User: The target is uracil phosphoribosyltransferase from Streptomyces coelicolor: MRLHVVDHPLVAHKLTTLRDQRTDSATFRRLADELVTLLAYEATRDVRTEQVDIHTPVSRTTGVKLSHPRPLVVPILRAGLGMLDGMVRLLPTAEVGFLGMVRNEETLQASTYATRMPDDLSGRQVYVLDPMLATGGTLVASIRELIKRGADDVTAVVLLAAPEGVELMERELAGTPVTVVTASVDERLNEQGYIVPGLGDAGDRMYGAAE
The starting design is an 80-residue minibinder: MTEAERAAQLLREIDQVFDRIMAAAEAQERRHGHGNPVVNAAKAFVHDGRGDLEYLFTDPRVLQIFKFFLEEVLEAVRQQ
Where does it sit on the target?

Expert: It lies across strands and neighboring helices, using its second and third helices and the loop between them. Binder helix 2 meets target R78, Y113 and Y207, the loop covers target L81 and L84, and helix 3 rests on the strands carrying target F98 and R116. All structures and effects on binding here are computed estimates, untested by experiment.

User: Does the F68Q variant bind more tightly or more loosely than the start?

Expert: Slightly more tightly, by prediction. In helix 3, F68 rests against target R116. Glutamine keeps that contact and adds a hydrogen bond, suggesting that a polar partner suits this arginine. This variant becomes the baseline.

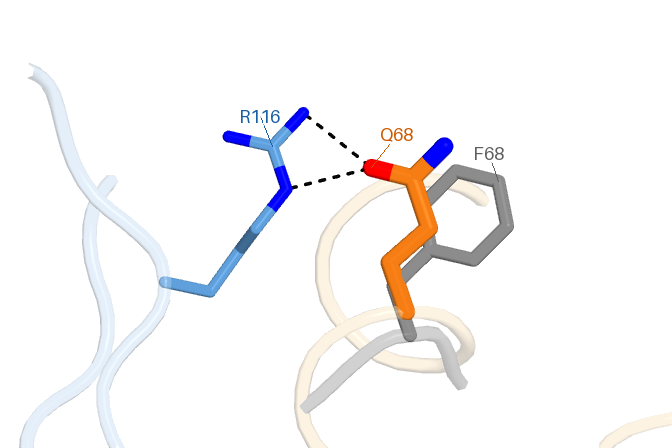
F68Q beside target R116, with the old side chain gray, the new one orange and target residues blue. Throughout, dashed lines are the polar contacts of just the one model drawn; the text goes by what most predictions agree on, which may be fewer bonds.

User: If G49F+D52Q+Q68E were the only difference from the baseline, would binding remain the same?

Expert: No, it is predicted to increase slightly. In helix 2, G49 only grazes target R78, whereas phenylalanine reaches both R78 and L81. Position 52 draws back from target Y207, and E68 replaces the hydrogen bond to target R116 with a salt bridge. Binder D48 also gains a salt bridge to target R78. Fuller packing and charge pairing may both help, though their shares are unknown. All three substitutions carry forward.

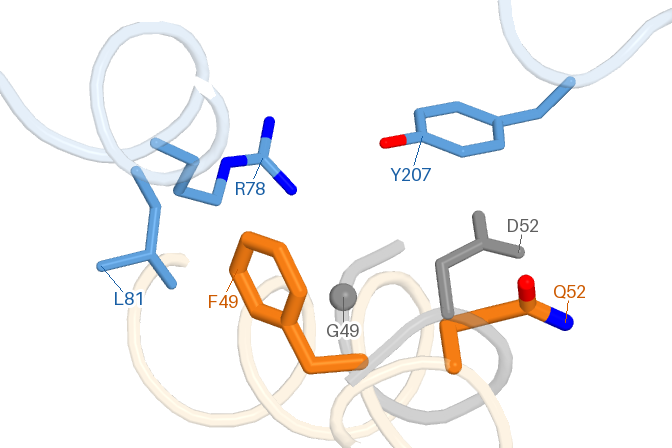
G49F and D52Q with target R78, L81 and Y207.

User: Describe the change in predicted affinity from F66L.

Expert: It holds steady. In helix 3, leucine keeps the contact with target F98 but loses target L81, which binder F45 now touches. The ring at 66 seems dispensable, and the baseline is unchanged.

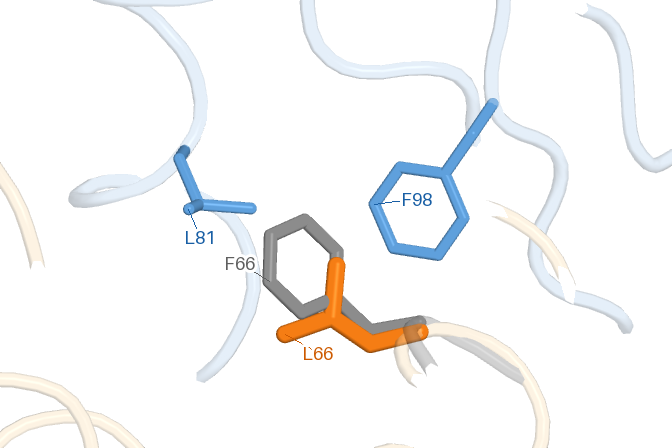
F66L with target L81 and F98.

User: What happens to binding in the A41E+I65T+E72N variant?

Expert: It likely stays put. E41 in helix 2 keeps alanine's contact with target Y113, reaches V102 and forms a salt bridge with target R78. In helix 3, T65 touches target F98 and R116 as isoleucine does, while N72 turns a glancing contact into a hydrogen bond to the backbone of target T115. Binder P37, D48 and R61 lose contacts, which may offset the gains. The set is not adopted.

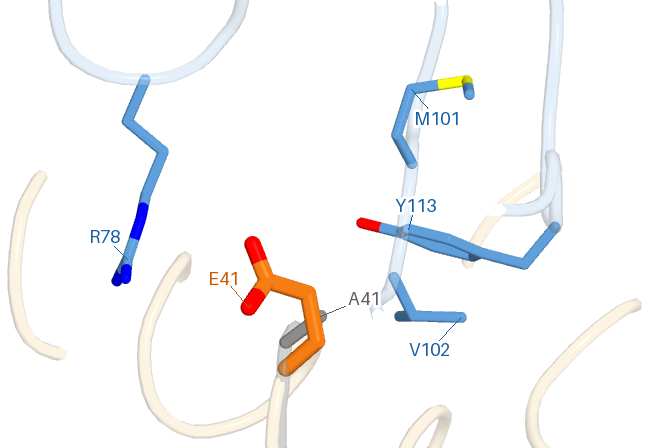
A41E with target R78, M101, V102 and Y113.

User: Would F45L+T58L+F66L hurt how the binder sticks?

Expert: No, it should help slightly. In the loop, T58 has no lasting contact, but leucine lies against target L84 and D85. In helix 2, L45 only brushes target L77 and R78, where phenylalanine packs, and L66 again keeps target F98 while losing L81. Since F66L alone looks neutral, the new loop packing is a plausible contributor, but it is not isolated. All three join the baseline.

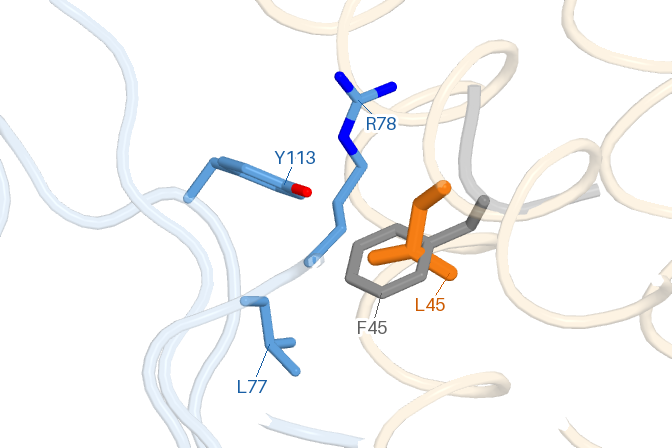
F45L with target L77, R78 and Y113.

User: Is binding tighter or looser with I65T?

Expert: Neither; it is expected to be about the same. I65 in helix 3 touches target V96, F98 and R116, while the smaller, more polar threonine keeps only F98. The other contacts apparently add little. The baseline keeps I65.

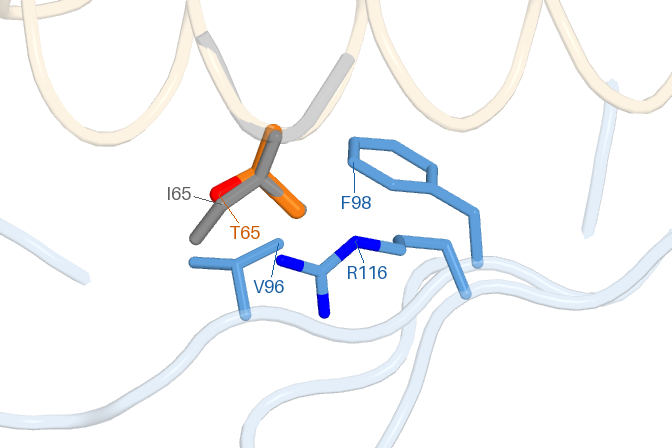
I65T with target V96, F98 and R116.

User: With F69W as the only change, would binding remain the same?

Expert: Yes, by prediction. F69 in helix 3 nestles among target L77, F98, L99, G100, A114, T115 and R116. Tryptophan keeps them all and hydrogen bonds to the A114 backbone, but binder I65 loses target V96 and R116. The site seems to accept the larger ring without rewarding it, so F69 stays.

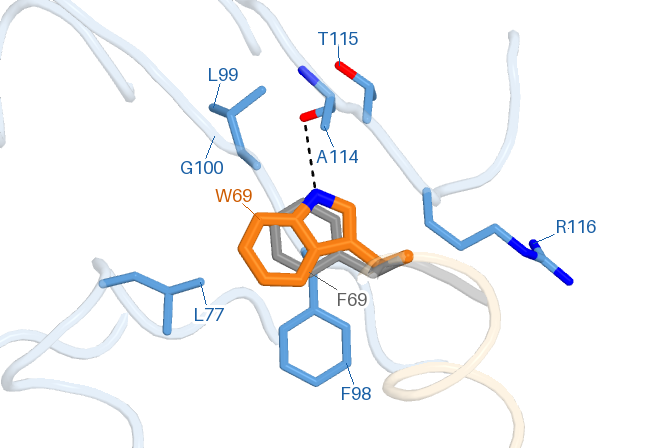
F69W with target L77, F98 to G100 and A114 to R116.

User: How does predicted affinity change with I65A?

Expert: It stays about level. Alanine gives up target V96 and F98 and touches only R116, again suggesting that position 65 needs little bulk. The baseline stands.

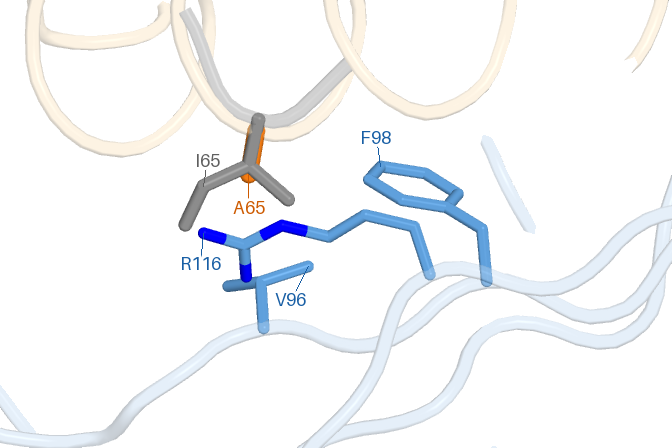
I65A with target V96, F98 and R116.

User: What happens to binding with A27E+P37E+A44Q?

Expert: It likely changes little. Position 27, in helix 1, has no stable target contact either way. In helix 2, E37 keeps proline's contact with target V102 and hydrogen bonds to the backbone of target E105, but the two nearby negative charges may cancel that benefit. Q44 still touches target R78, without alanine's backbone hydrogen bond. None is kept.

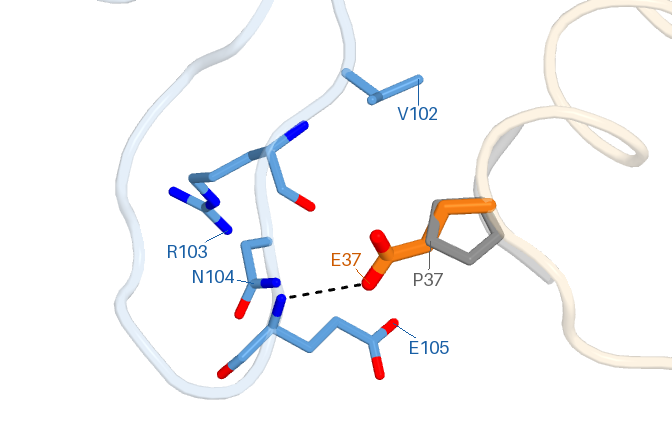
P37E with target V102, R103, N104 and E105.

User: Would Q52E+Y55F+F57N hurt binding?

Expert: No, it is predicted to have no real effect. In helix 2, E52 adds a hydrogen bond to its existing contact with target Y207, and F55 lies against target R29 and Y207 just as tyrosine does. Loop position 57 bonds to target D85 through its own backbone, which may explain why its side chain can change. The baseline stays as it is.

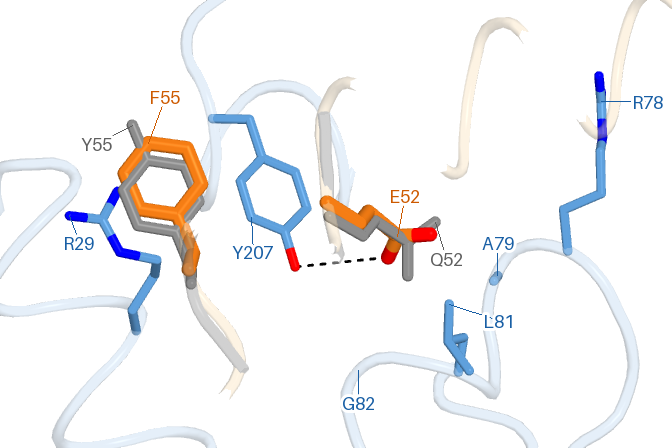
Q52E and Y55F with target residues including R29, R78, L81 and Y207.

User: Does the Y55W variant bind more tightly or more loosely?

Expert: Neither; it is modeled to bind about as well. Tryptophan meets the same target residues, R29 and Y207, so the larger ring finds no new partner, while binder V62 and I65 lose some packing. Y55 remains.

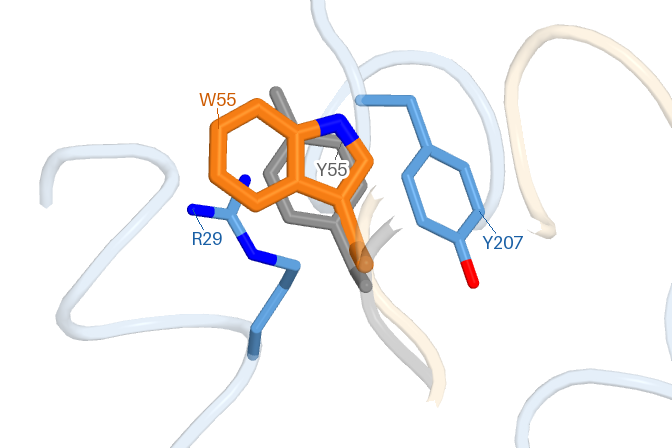
Y55W with target R29 and Y207.

User: If D59W were the only difference, would binding stay the same?

Expert: Yes, it is expected to. D59 in the loop scarcely reaches target V88, whereas tryptophan covers V88 and P92. Contacts lost at binder P37, A44 and L58 may balance that extra packing. The substitution is dropped.

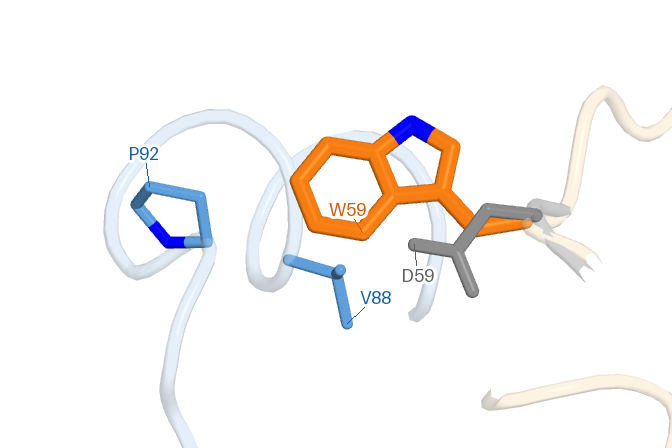
D59W with target V88 and P92.

User: Describe the effect of I65G on predicted affinity.

Expert: It falls slightly. Glycine loses target V96 and only skims F98 and R116, and binder A44 and L56 lose contacts too. Because alanine and threonine are tolerated, reduced size alone is an incomplete explanation. Having no side chain may remove too much packing, or glycine may loosen helix 3. The baseline is retained.

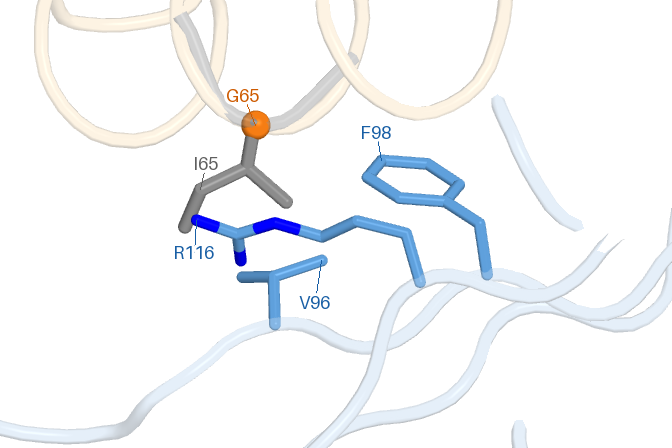
I65G with target V96, F98 and R116.

User: What happens to binding with A41E alone?

Expert: It likely goes up slightly. Where alanine touches only target Y113, glutamate also reaches target V102 and forms a salt bridge with target R78. This apparently outweighs the loss of binder P37's packing and A44's backbone hydrogen bond. The earlier, neutral variant containing A41E has other substitutions and a different baseline, either of which could mask the benefit. E41 carries forward.

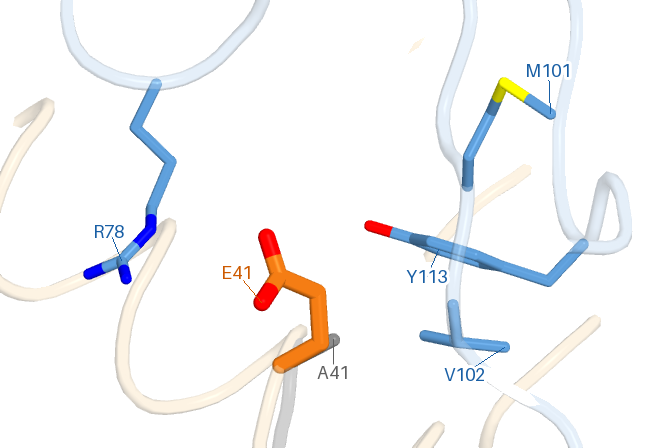
A41E beside target R78, M101, V102 and Y113.

User: Would G51I+F57N+I65T weaken the binder's hold?

Expert: No, it should strengthen it slightly. In helix 2, G51 hardly meets target Y207, while isoleucine packs against it. N57 preserves the backbone hydrogen bond to target D85, and T65 keeps target F98 but loses V96 and R116. F57N and I65T both appear in earlier neutral variants, which points toward G51I, though no variant isolates it. All three enter the baseline.

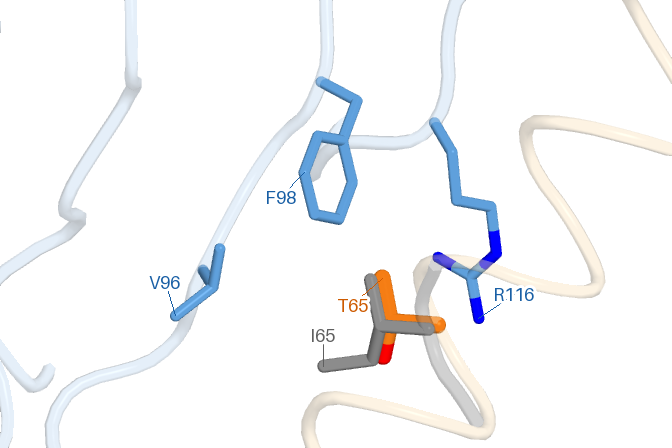
I65T beside target V96, F98 and R116.

User: Does L56Q make binding tighter or looser?

Expert: Neither, by prediction. L56 in the loop rests on target L81, G82 and D85. Glutamine stays against D85 and hydrogen bonds to the backbones of L81 and D85, apparently an even trade of nonpolar packing for polar bonds. L56 stays.

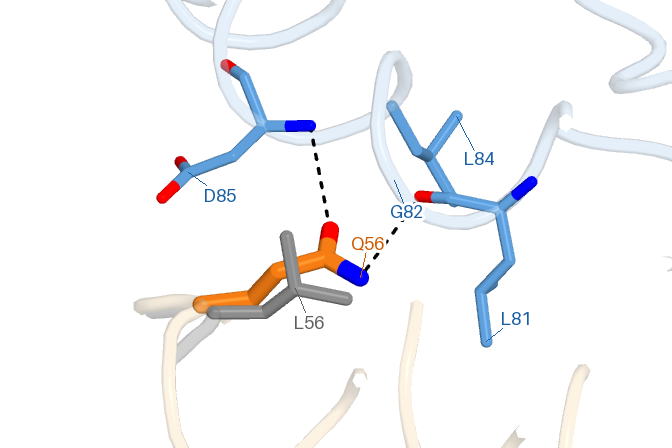
L56Q with target L81, G82, L84 and D85.

User: Which design comes out best overall?

Expert: The one carrying A41E+F45L+G49F+G51I+D52Q+F57N+T58L+I65T+F66L+F68E relative to the start. Its slight gains add up to far better predicted binding, with a confidently modeled interface.
Its sequence is: MTEAERAAQLLREIDQVFDRIMAAAEAQERRHGHGNPVVNEAKALVHDFRIQLEYLNLDPRVLQTLKEFLEEVLEAVRQQ

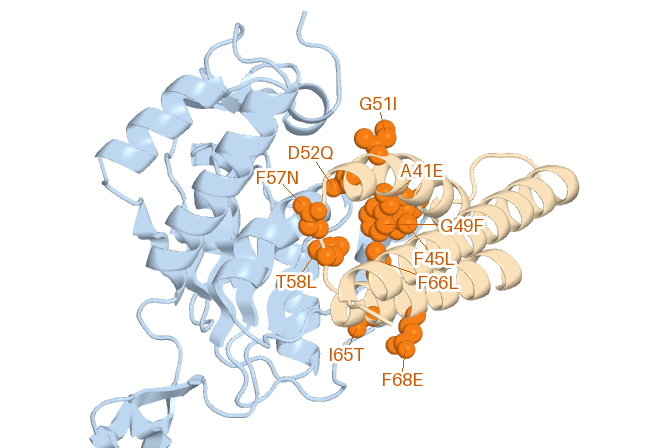
The whole final complex, with the target pale blue, the binder pale orange and side chains that differ from the start as orange spheres.

User: What does this target want from a binder?

Expert: The predictions favor acidic or polar partners for two target arginines. Binder E41 and D48 pair with target R78, and binder E68 pairs with target R116. The clearest evidence comes from the single substitutions A41E and F68Q.

They also favor nonpolar side chains where the binder otherwise falls short of the surface: F49 against target L77, R78 and L81, I51 against target Y207, and L58 against target L84. Each arrives with other substitutions, so its own contribution is inferred. An aromatic residue at binder position 69 spans the target strands and another at 55 meets target R29 and Y207, while the small binder residues V38, V73 and A76 cover target Y113.

There is latitude elsewhere in the binder: position 56 accepts leucine or glutamine, 57 bonds through its backbone, 65 tolerates threonine or alanine, and 66 accepts leucine. The predictions give no reason to enlarge 55, 59 or 69 to tryptophan, and the variant placing an acid beside target E105 gains nothing. They disfavor glycine at binder position 65.